# Fitting a nanobody to the helical face of a RelE/ParE toxin

How do you cover a patch of protein that is greasy in the middle and charged around the edges? Burying hydrocarbon is usually rewarding, but burying a charge costs it its water, and a partner has to make up the difference. This site, on a bacterial RelE/ParE family toxin from a type II toxin-antitoxin system, poses that problem: two helices and a short strand place aliphatic and aromatic side chains beside glutamates and an arginine.

The target sequence: MQIRWLPSAAEDLEGIHEYLSSNHPNYAARTIRAIYEAVQGLRRFPYRGRPTSEPGVRVMQLPRSPYLIFYRLHEGAIEVLYIRHGAQDNPL

The starting binder, a nanobody: QVQLVESGGGLVQAGGSLRLSCAASGSILYILEMGWYRQAPGKERELVAAITGKSGTIYADSVKGRFTISRDNAKNTVYLQMNSLKPEDTAVYYCNFLGFSRSGGGIVLEDYWGKGTPVTVSS

Predicted complex (target, then binder):
Amino acid sequence: MQIRWLPSAAEDLEGIHEYLSSNHPNYAARTIRAIYEAVQGLRRFPYRGRPTSEPGVRVMQLPRSPYLIFYRLHEGAIEVLYIRHGAQDNPL
Amino acid sequence: QVQLVESGGGLVQAGGSLRLSCAASGSILYILEMGWYRQAPGKERELVAAITGKSGTIYADSVKGRFTISRDNAKNTVYLQMNSLKPEDTAVYYCNFLGFSRSGGGIVLEDYWGKGTPVTVSS
């Protein structure tokens, strides 16, 4: 099963990376690797994320990070749609 | 299709210097992290130094003050300047890139590794 990133999801990760790496490089490195590994894990467990109110869209939270990864299964692939911070008042 | 090519390793006497280079070829859309790991015989691979973002640097405690990591964004190239080398620095040095690339008409996030360049520091 392929994993594809929508341009919006790639941009979200790039923004998280720029923010964290400027302020907290060790945390940035750990967080980026954790996101990468969690998304790769969807190959084995594609339904790990919980359903959302948006039909077909699931959300997965990292254990030690405030980031939420939104994805769907589409045409036999996993598509990463966007990444959000768990608090509304904390923009990336 | 992304390939990493290391160079600059070799044999050097203790107290000497080496500069490692690693260039990425192929289509990389965005590099999240680039860095150097090393593995000595009988030991596990360990992080030596990494760059995250524009200026975020990470160093293993054993190399702080002696090694400097830098990058050339125009060439997708990372460097490791190794000064005041010790016999304990003897290892195979691997470069690593984590980034977005294009594959099969889509955007993928991949972890790329070089083949390694050996460094031997004699006493």
């Amino acid at each position: 099963m392929q994993i594809r990133w929508l341009p919006s999801a790639a941009e979200d990760l790039e923004g998280i990376h720029e923010y964290l790496s400027s302020n907290h490089p060790n945390y940035a490195a750990r967080t980026i690797r954790a996101i990468y590994e969690a998304v790769q894990g969807l190959r084995r467990f594609p339904y790990r994320g919980r359903p959302t109110s948006e039909p077909g869209v699931r959300v997965m939270q990292l254990p030690r990070s405030p980031y939420l990864i939104f994805y769907r299964l589409h045409e036999g692939a996993i598509e990463v749609l966007y990444i959000r911070h768990g608090a509304q008042d904390n923009p990336l | 299709q992304v390939q990493l090519v290391e160079s600059g390793g070799g044999l050097v006497q203790a107290g000497g210097s080496l500069r490692l280079s690693c260039a990425a070829s192929g289509s990389i859309l965005y590099i999240l992290e680039m860095g150097w790991y090393r593995q000595a015989p009988g030991k596990e691979r360990e992080l030596v130094a990494a760059i995250t973002g524009k200026s975020g640097t990470i160093y293993a405690d054993s190399v702080k003050g002696r090694f400097t990591i830098s990058r050339d964004n125009a060439k997708n190239t990372v460097y490791l300047q190794m000064n005041s080398l010790k016999p304990e620095d003897t290892a195979v040095y691997y470069c690593n890139f984590l980034g977005f690339s294009r594959s099969g008409g889509g955007i993928v996030l991949e972890d790329y590794w070089g083949k390694g360049t050996p460094v031997t520091v004699s006493s």

All structures and outcomes here come from a prediction model, and real binding may differ. Numbering runs sequentially along each chain, not by an antibody scheme. Every swap is in the binder, and each variant is compared with the template, meaning the best design so far.

## CDR3 and the hydrophobic patch

The predicted outcome for L98I with L109V is a large loss. In the template, binder L98 rests against target R33 and Y36, while binder L109 lies on target W5 and Y36. The variant has no reliable docked structure. Both replacements branch close to the backbone and may fill this space poorly, though their effects cannot be separated.

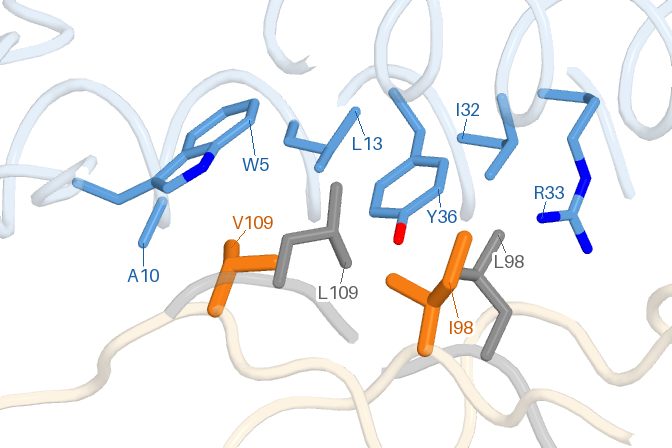
L98I and L109V near target W5, R33 and Y36, with old side chains gray, new ones orange and target residues blue. Only one of the repeated predictions is pictured each time, with dashes for its possible hydrogen bonds; the discussion ignores those that don't recur across predictions.

If I31V, T57S, I58T and F100Y are introduced together, binding is expected to weaken sharply. Binder I31 and T57 only graze the target, but I58 covers target P25 and N26, and F100 nestles among target W5, A10, L13 and E14. Adding hydroxyls at those two mostly nonpolar contacts may be costly, but the model cannot place this variant with confidence.

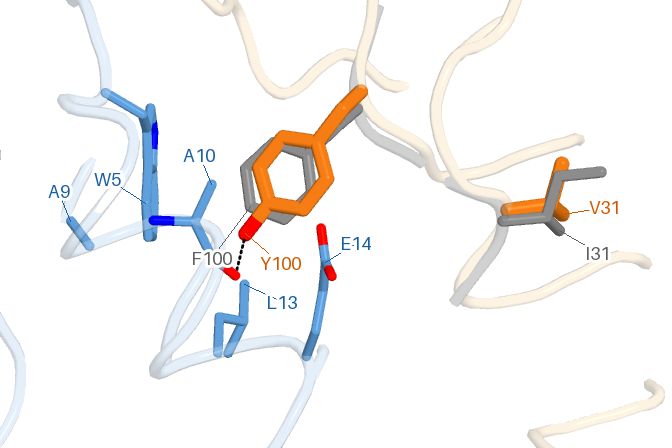
F100Y and I31V, with target W5, A9, A10, L13 and E14.

## CDR2 and the target's helices

G53L with N96D yields a looser binder in the prediction. The backbone of binder G53 hydrogen-bonds to target H17; leucine gives that up and merely brushes target E14 and E18. Binder Y30 also loses its hold on H17. At position 96, a hydrogen bond to target R33 becomes a salt bridge, which apparently does not compensate.

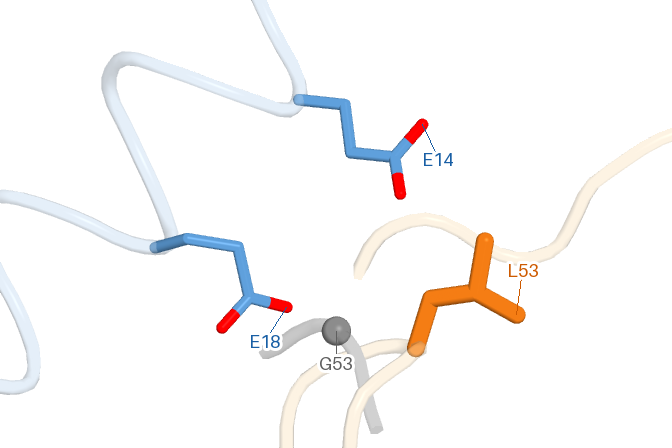
G53L beside target E14 and E18, with the old binder overlaid on the new pose.

The T52H and E110Y variant is predicted to lose affinity. Binder T52 hydrogen-bonds to target H17 and fits against S21 and P25, whereas histidine leans on target A29 instead. Binder E33 loses contact with A29, and binder I58 with P25, suggesting that the ring crowds its neighbors. Position 110 only skims target Y36 either way.

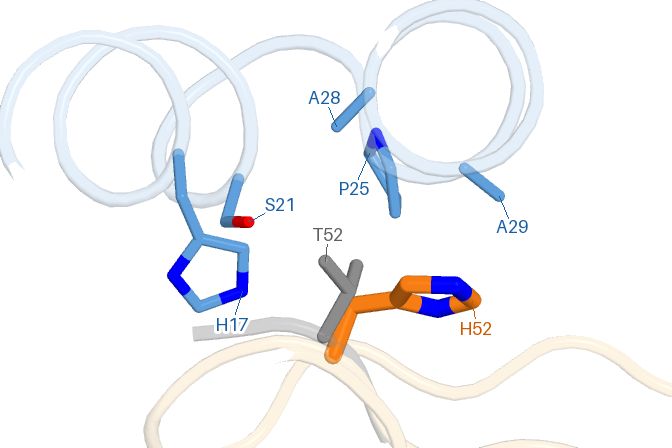
T52H among target H17, S21, P25, A28 and A29.

## The pocket by W5 and the stretch toward H17

With F100V, the binder is a much weaker predicted hit than the template. No dependable pose emerges, and this time a single swap is responsible. Valine is hydrophobic too, but it is probably too short to reach across target W5, A10, L13 and E14 as phenylalanine does.

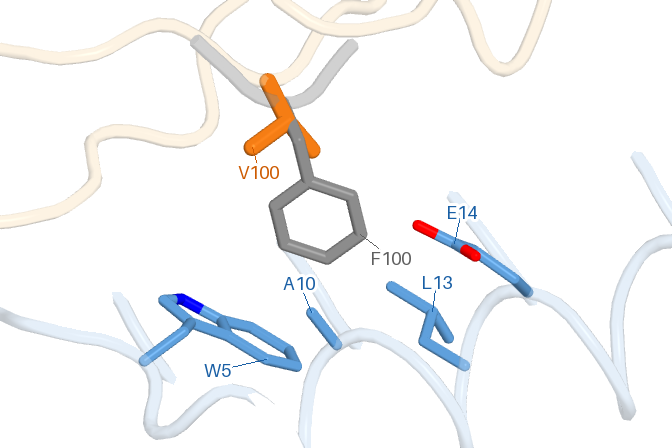
F100V overlaid on the earlier design's pose, with target W5, A10, L13 and E14.

Applied to the template, the combination of L32F, G53M, F100W and D111E disfavors binding in the model. Locally, much looks fine: binder F32 adds contact with target L13 and E14, W100 hydrogen-bonds to E14, and E111 keeps the salt bridge to target R33. But binder M53 touches target H17 without the backbone hydrogen bond, binder T52 loses H17 bonding and P25 contact, and binder L98 leaves R33. The added bulk may disturb the surrounding fit.

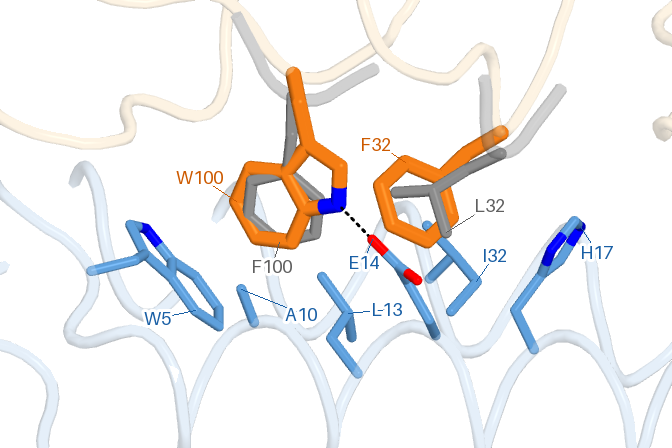
F100W and L32F against target W5, A10, L13, E14, H17 and I32.

For I31R, L32R, K54S and F100T together, the computed outcome is a heavy loss, with no trustworthy pose. Binder L32 normally sits against target H17 and I32, an awkward place for a charge, and threonine at 100 has the same short, branched shape as valine. Either could be to blame. Binder positions 31 and 54 have little or no contact to lose.

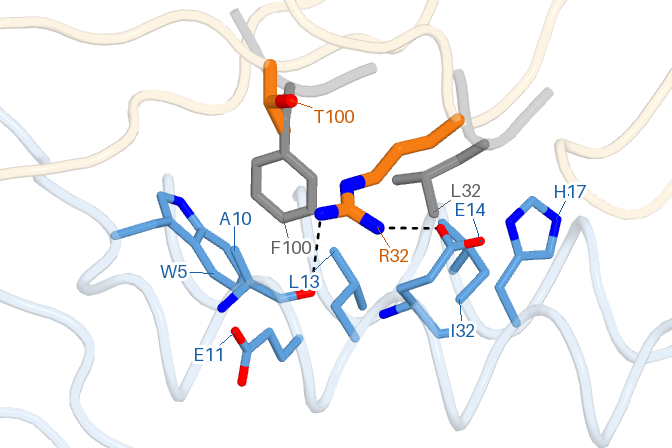
L32R and F100T, with target A10, L13, E14, H17 and I32.

If Y30R and F100Y go in, modelled binding weakens greatly. Binder Y30 lies along target E14 and H17 and hydrogen-bonds to H17 and E18; arginine replaces all that with a salt bridge to E14. Binder Y100 keeps target W5 and A10 but loses L13 and E14, while binder L32 slips off target I32. The lost packing seems to outweigh the new charge pair.

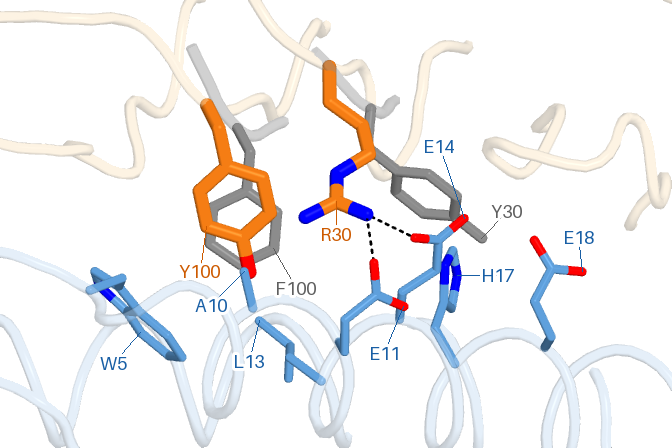
F100Y and Y30R, with target W5, A10, L13, E14, H17 and E18.

## From the P25 rim to the center

I58L yields a binder predicted to be about equivalent to the template, and it is not kept. Binder I58 sits on target P25 and N26, while leucine makes only glancing contact with them and with A29. This rim seems to tolerate a looser hydrophobic fit.

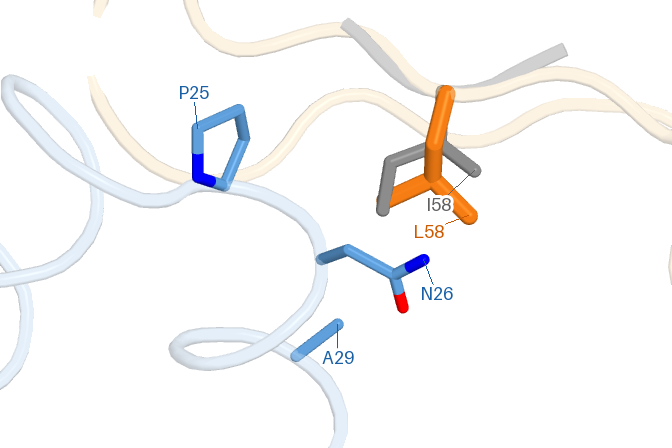
I58L next to target P25, N26 and A29.

The variant carrying Y30Q, L32V, G56F and L109T is expected to lose much of its affinity. It shrinks binder side chains that cover target E14, H17, I32, W5 and Y36, and puts a ring where binder G56 just reaches target S21 and P25. The model finds no convincing complex, so the blame cannot be divided.

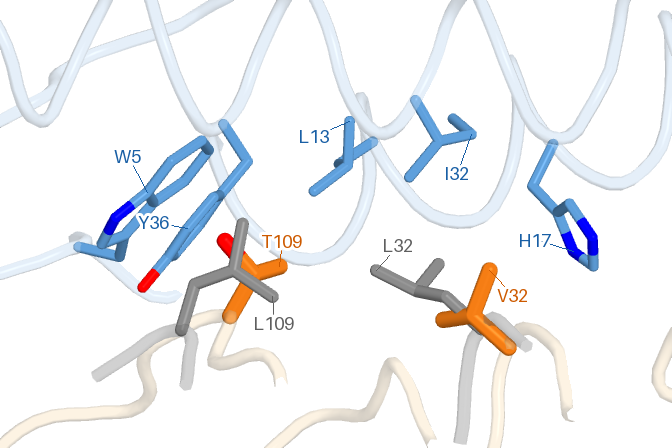
L109T and L32V, with target W5, L13, H17, I32 and Y36.

## Around the target's R33

Given E33I and S103E, the binder is a stronger predicted hit and becomes the new template. Binder E33 touches target A29 and forms a salt bridge with R33. Isoleucine drops the bridge but fits against target A29, I32 and R33, and binder L32 now reaches target L13. CDR2 rearranges too, with G53 losing its bond to target H17 and the T52 backbone gaining one. Position 103 has no lasting contact, so better hydrophobic packing at 33 is the likelier explanation, though it is not tested alone.

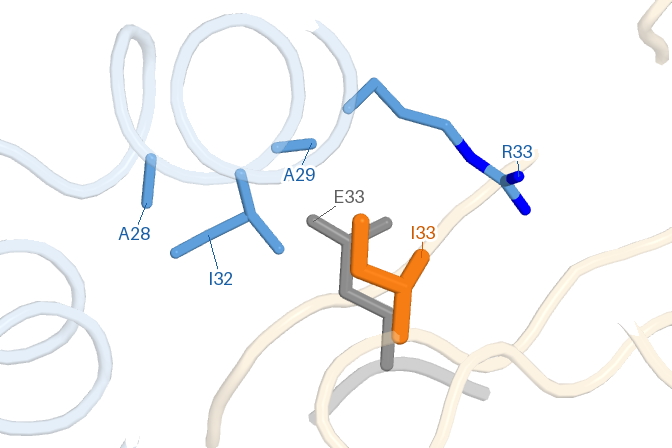
E33I against target A28, A29, I32 and R33.

Applied to this template, D111N favors binding in the model and is carried forward. Binder D111 forms a salt bridge with target R33 and rests on Y36; asparagine only brushes both, and binder L98 loses contact with R33. These contacts do not explain the gain. One possibility is that the aspartate costs more to strip of water than its salt bridge repays.

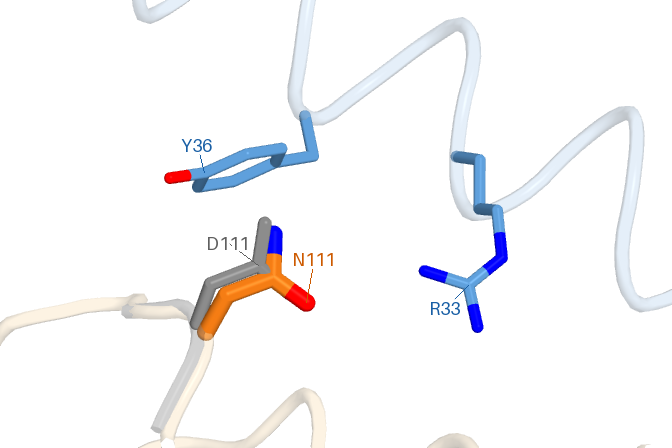
D111N beside target R33 and Y36.

## The pocket and the acidic edge

The predicted outcome for F100M is a wash, so phenylalanine stays. Methionine keeps target A10 and E14 but gives up W5 and L13, while binder L109 picks up L13. An aromatic ring appears optional at 100 if the side chain has enough reach.

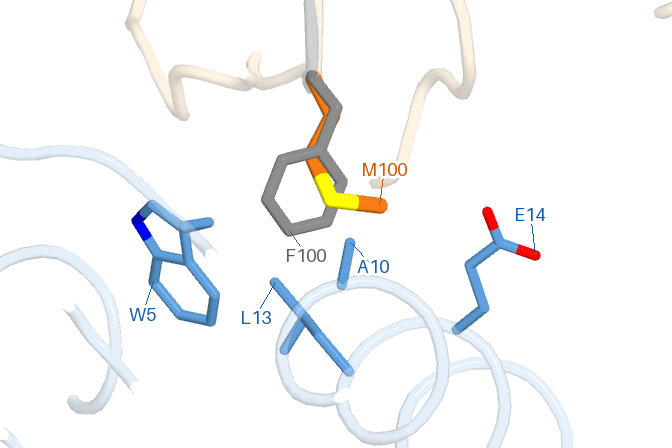
F100M among target W5, A10, L13 and E14.

If Y30K, T52V, F100L and E110G are introduced, binding is predicted to improve, and this variant becomes the template. Binder K30 leaves target H17, lies along E14 and forms a salt bridge with E18. Binder L100 covers target A10, L13 and E14, though not W5. Binder V52 trades backbone bonds to target H17 and S21, and contact with A28 and A29, for a seat on P25, while G110 gives up a salt bridge that E110 had formed with target R43.

Elsewhere, binder I58 settles onto target P25 and N26, and the framework's Y37 hydrogen-bonds to target R33. Lysine suits an acidic edge and leucine a greasy pocket, but no single swap can claim the credit.

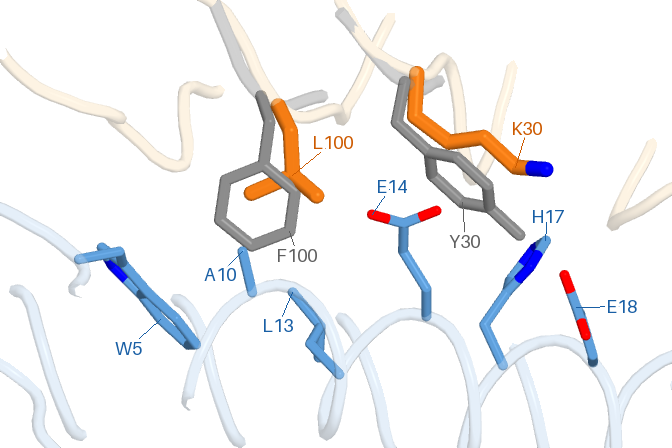
F100L and Y30K, with target W5, A10, L13, E14, H17 and E18.

## The hydrophobic center and its borders

L32I with L98F yields a far looser binder in the prediction. Both positions keep their partners: target L13, H17 and I32 for binder 32, and target I32, R33 and Y36 for binder 98. Binder I33 does lose target I32, but that hardly explains so large a drop. Side-chain shape may matter more than the unchanged partners suggest.

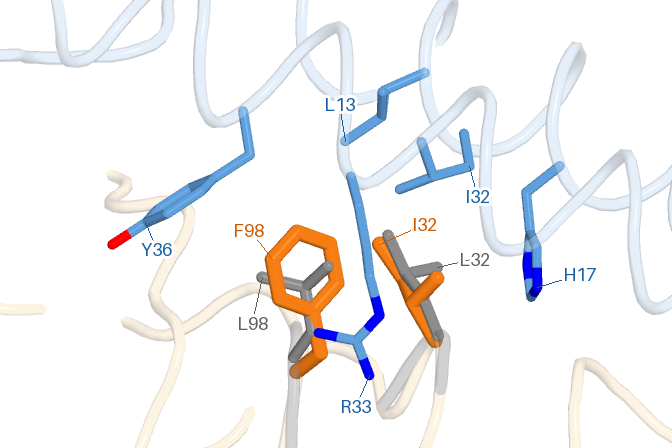
L32I and L98F against target L13, H17, I32, R33 and Y36.

The V52G variant is expected to lose affinity. Glycine gains a backbone hydrogen bond to target H17 but abandons P25, and the pose shifts. Despite new contacts, including a salt bridge from binder K30 to target E14, binder L32 loses target L13 and its backbone bond to H17. Valine may help hold the binder in register.

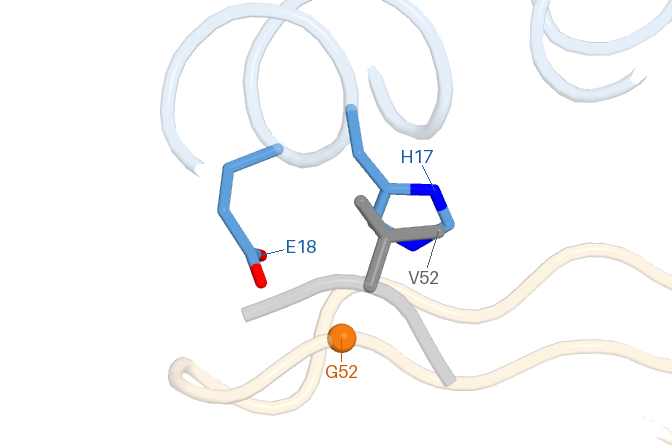
V52G near target H17 and E18, with the old binder overlaid on the new pose.

With L32R and I33S, the binder is a much weaker computed hit, and its placement is uncertain. In the template, these two binder residues cover target L13, H17, A29, I32 and R33. A charge and a small hydroxyl are plausibly poor substitutes on that largely hydrocarbon surface.

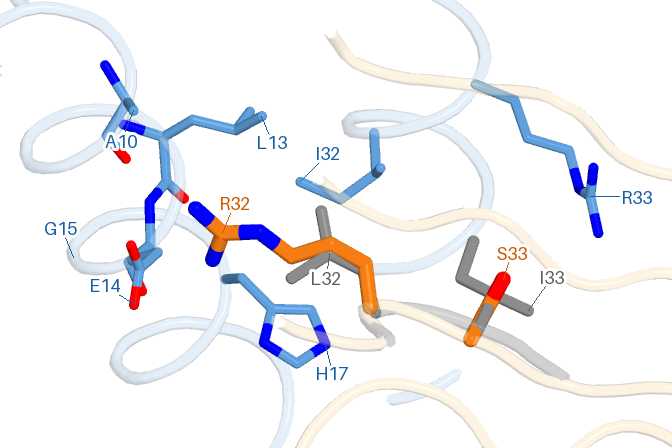
L32R and I33S overlaid on the earlier design's pose, with target L13, H17, I32 and R33.

Applied to the template, I33F is predicted to be binding-neutral and is not adopted. The ring keeps target A29 and R33 but loses I32. Binder G53 also loses its backbone bond to target H17, which the template had regained. Position 33 seems to accept more than one hydrophobic shape.

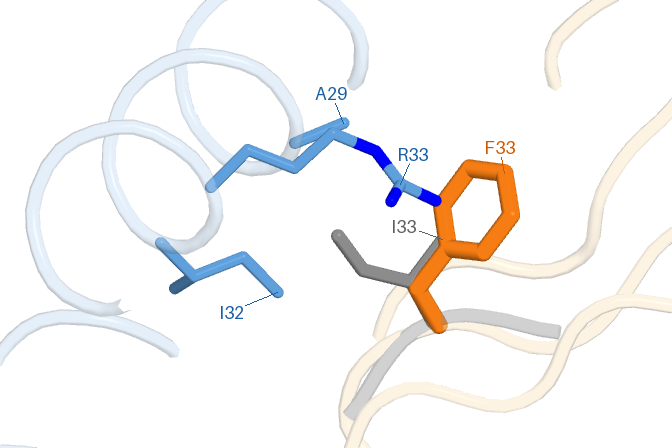
I33F against target A29, I32 and R33.

The computed outcome for N111L is a wash, and asparagine stays. In the current template, binder N111 rests on target Y36, and leucine does the same. Either uncharged side chain appears adequate.

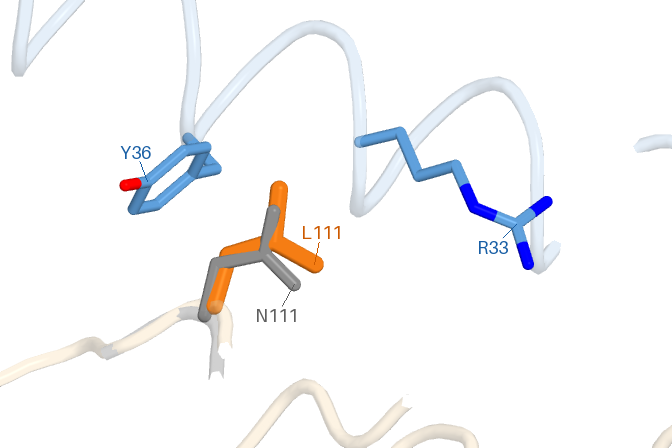
N111L beside target R33 and Y36.

## What this surface asks for

The best design overall carries Y30K, E33I, T52V, F100L, S103E, E110G and D111N. It is predicted to bind far better than the starting nanobody, with a confidently modelled interface.

Its sequence: QVQLVESGGGLVQAGGSLRLSCAASGSILKILIMGWYRQAPGKERELVAAIVGKSGTIYADSVKGRFTISRDNAKNTVYLQMNSLKPEDTAVYYCNFLGLSREGGGIVLGNYWGKGTPVTVSS

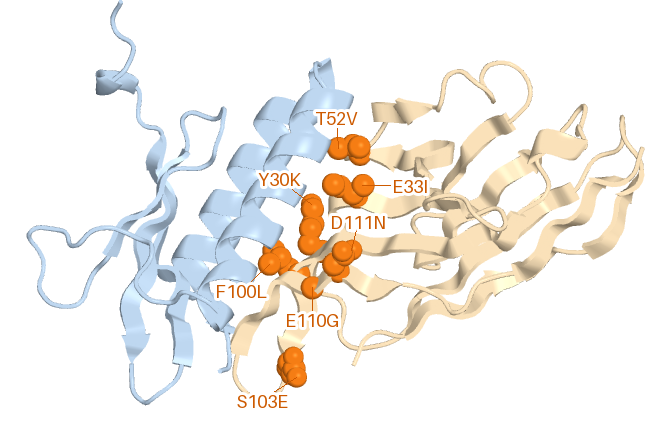
The final complex, with the target pale blue, the binder pale orange and side chains that differ from the start as orange spheres.

The predictions favor a hydrophobic center: binder leucines at 32, 98 and 109 and isoleucine or phenylalanine at 33, spread over target W5, L13, A29, I32 and Y36. Position 100 needs a nonpolar side chain with reach toward target A10 and E14, such as leucine, methionine or phenylalanine. Binder V52 and I58 cover the P25 rim.

Polar contacts frame that center. Backbone hydrogen bonds join binder L32 and G53 to target H17, and binder I107 to target W5. Binder K30 pairs with target E18, while target R33 is met by the neutral Y37 and N96, with an uncharged residue favored at binder 111.

The predictions argue against valine at 100 and glycine at 52. Less certainly, because these swaps come in groups, they discourage replacing the central leucines, putting charged or hydroxyl-bearing side chains in the hydrophobic center, and adding bulk at 52 or 53. An acid opposite target R33 is tempting, but the best design here does without that salt bridge.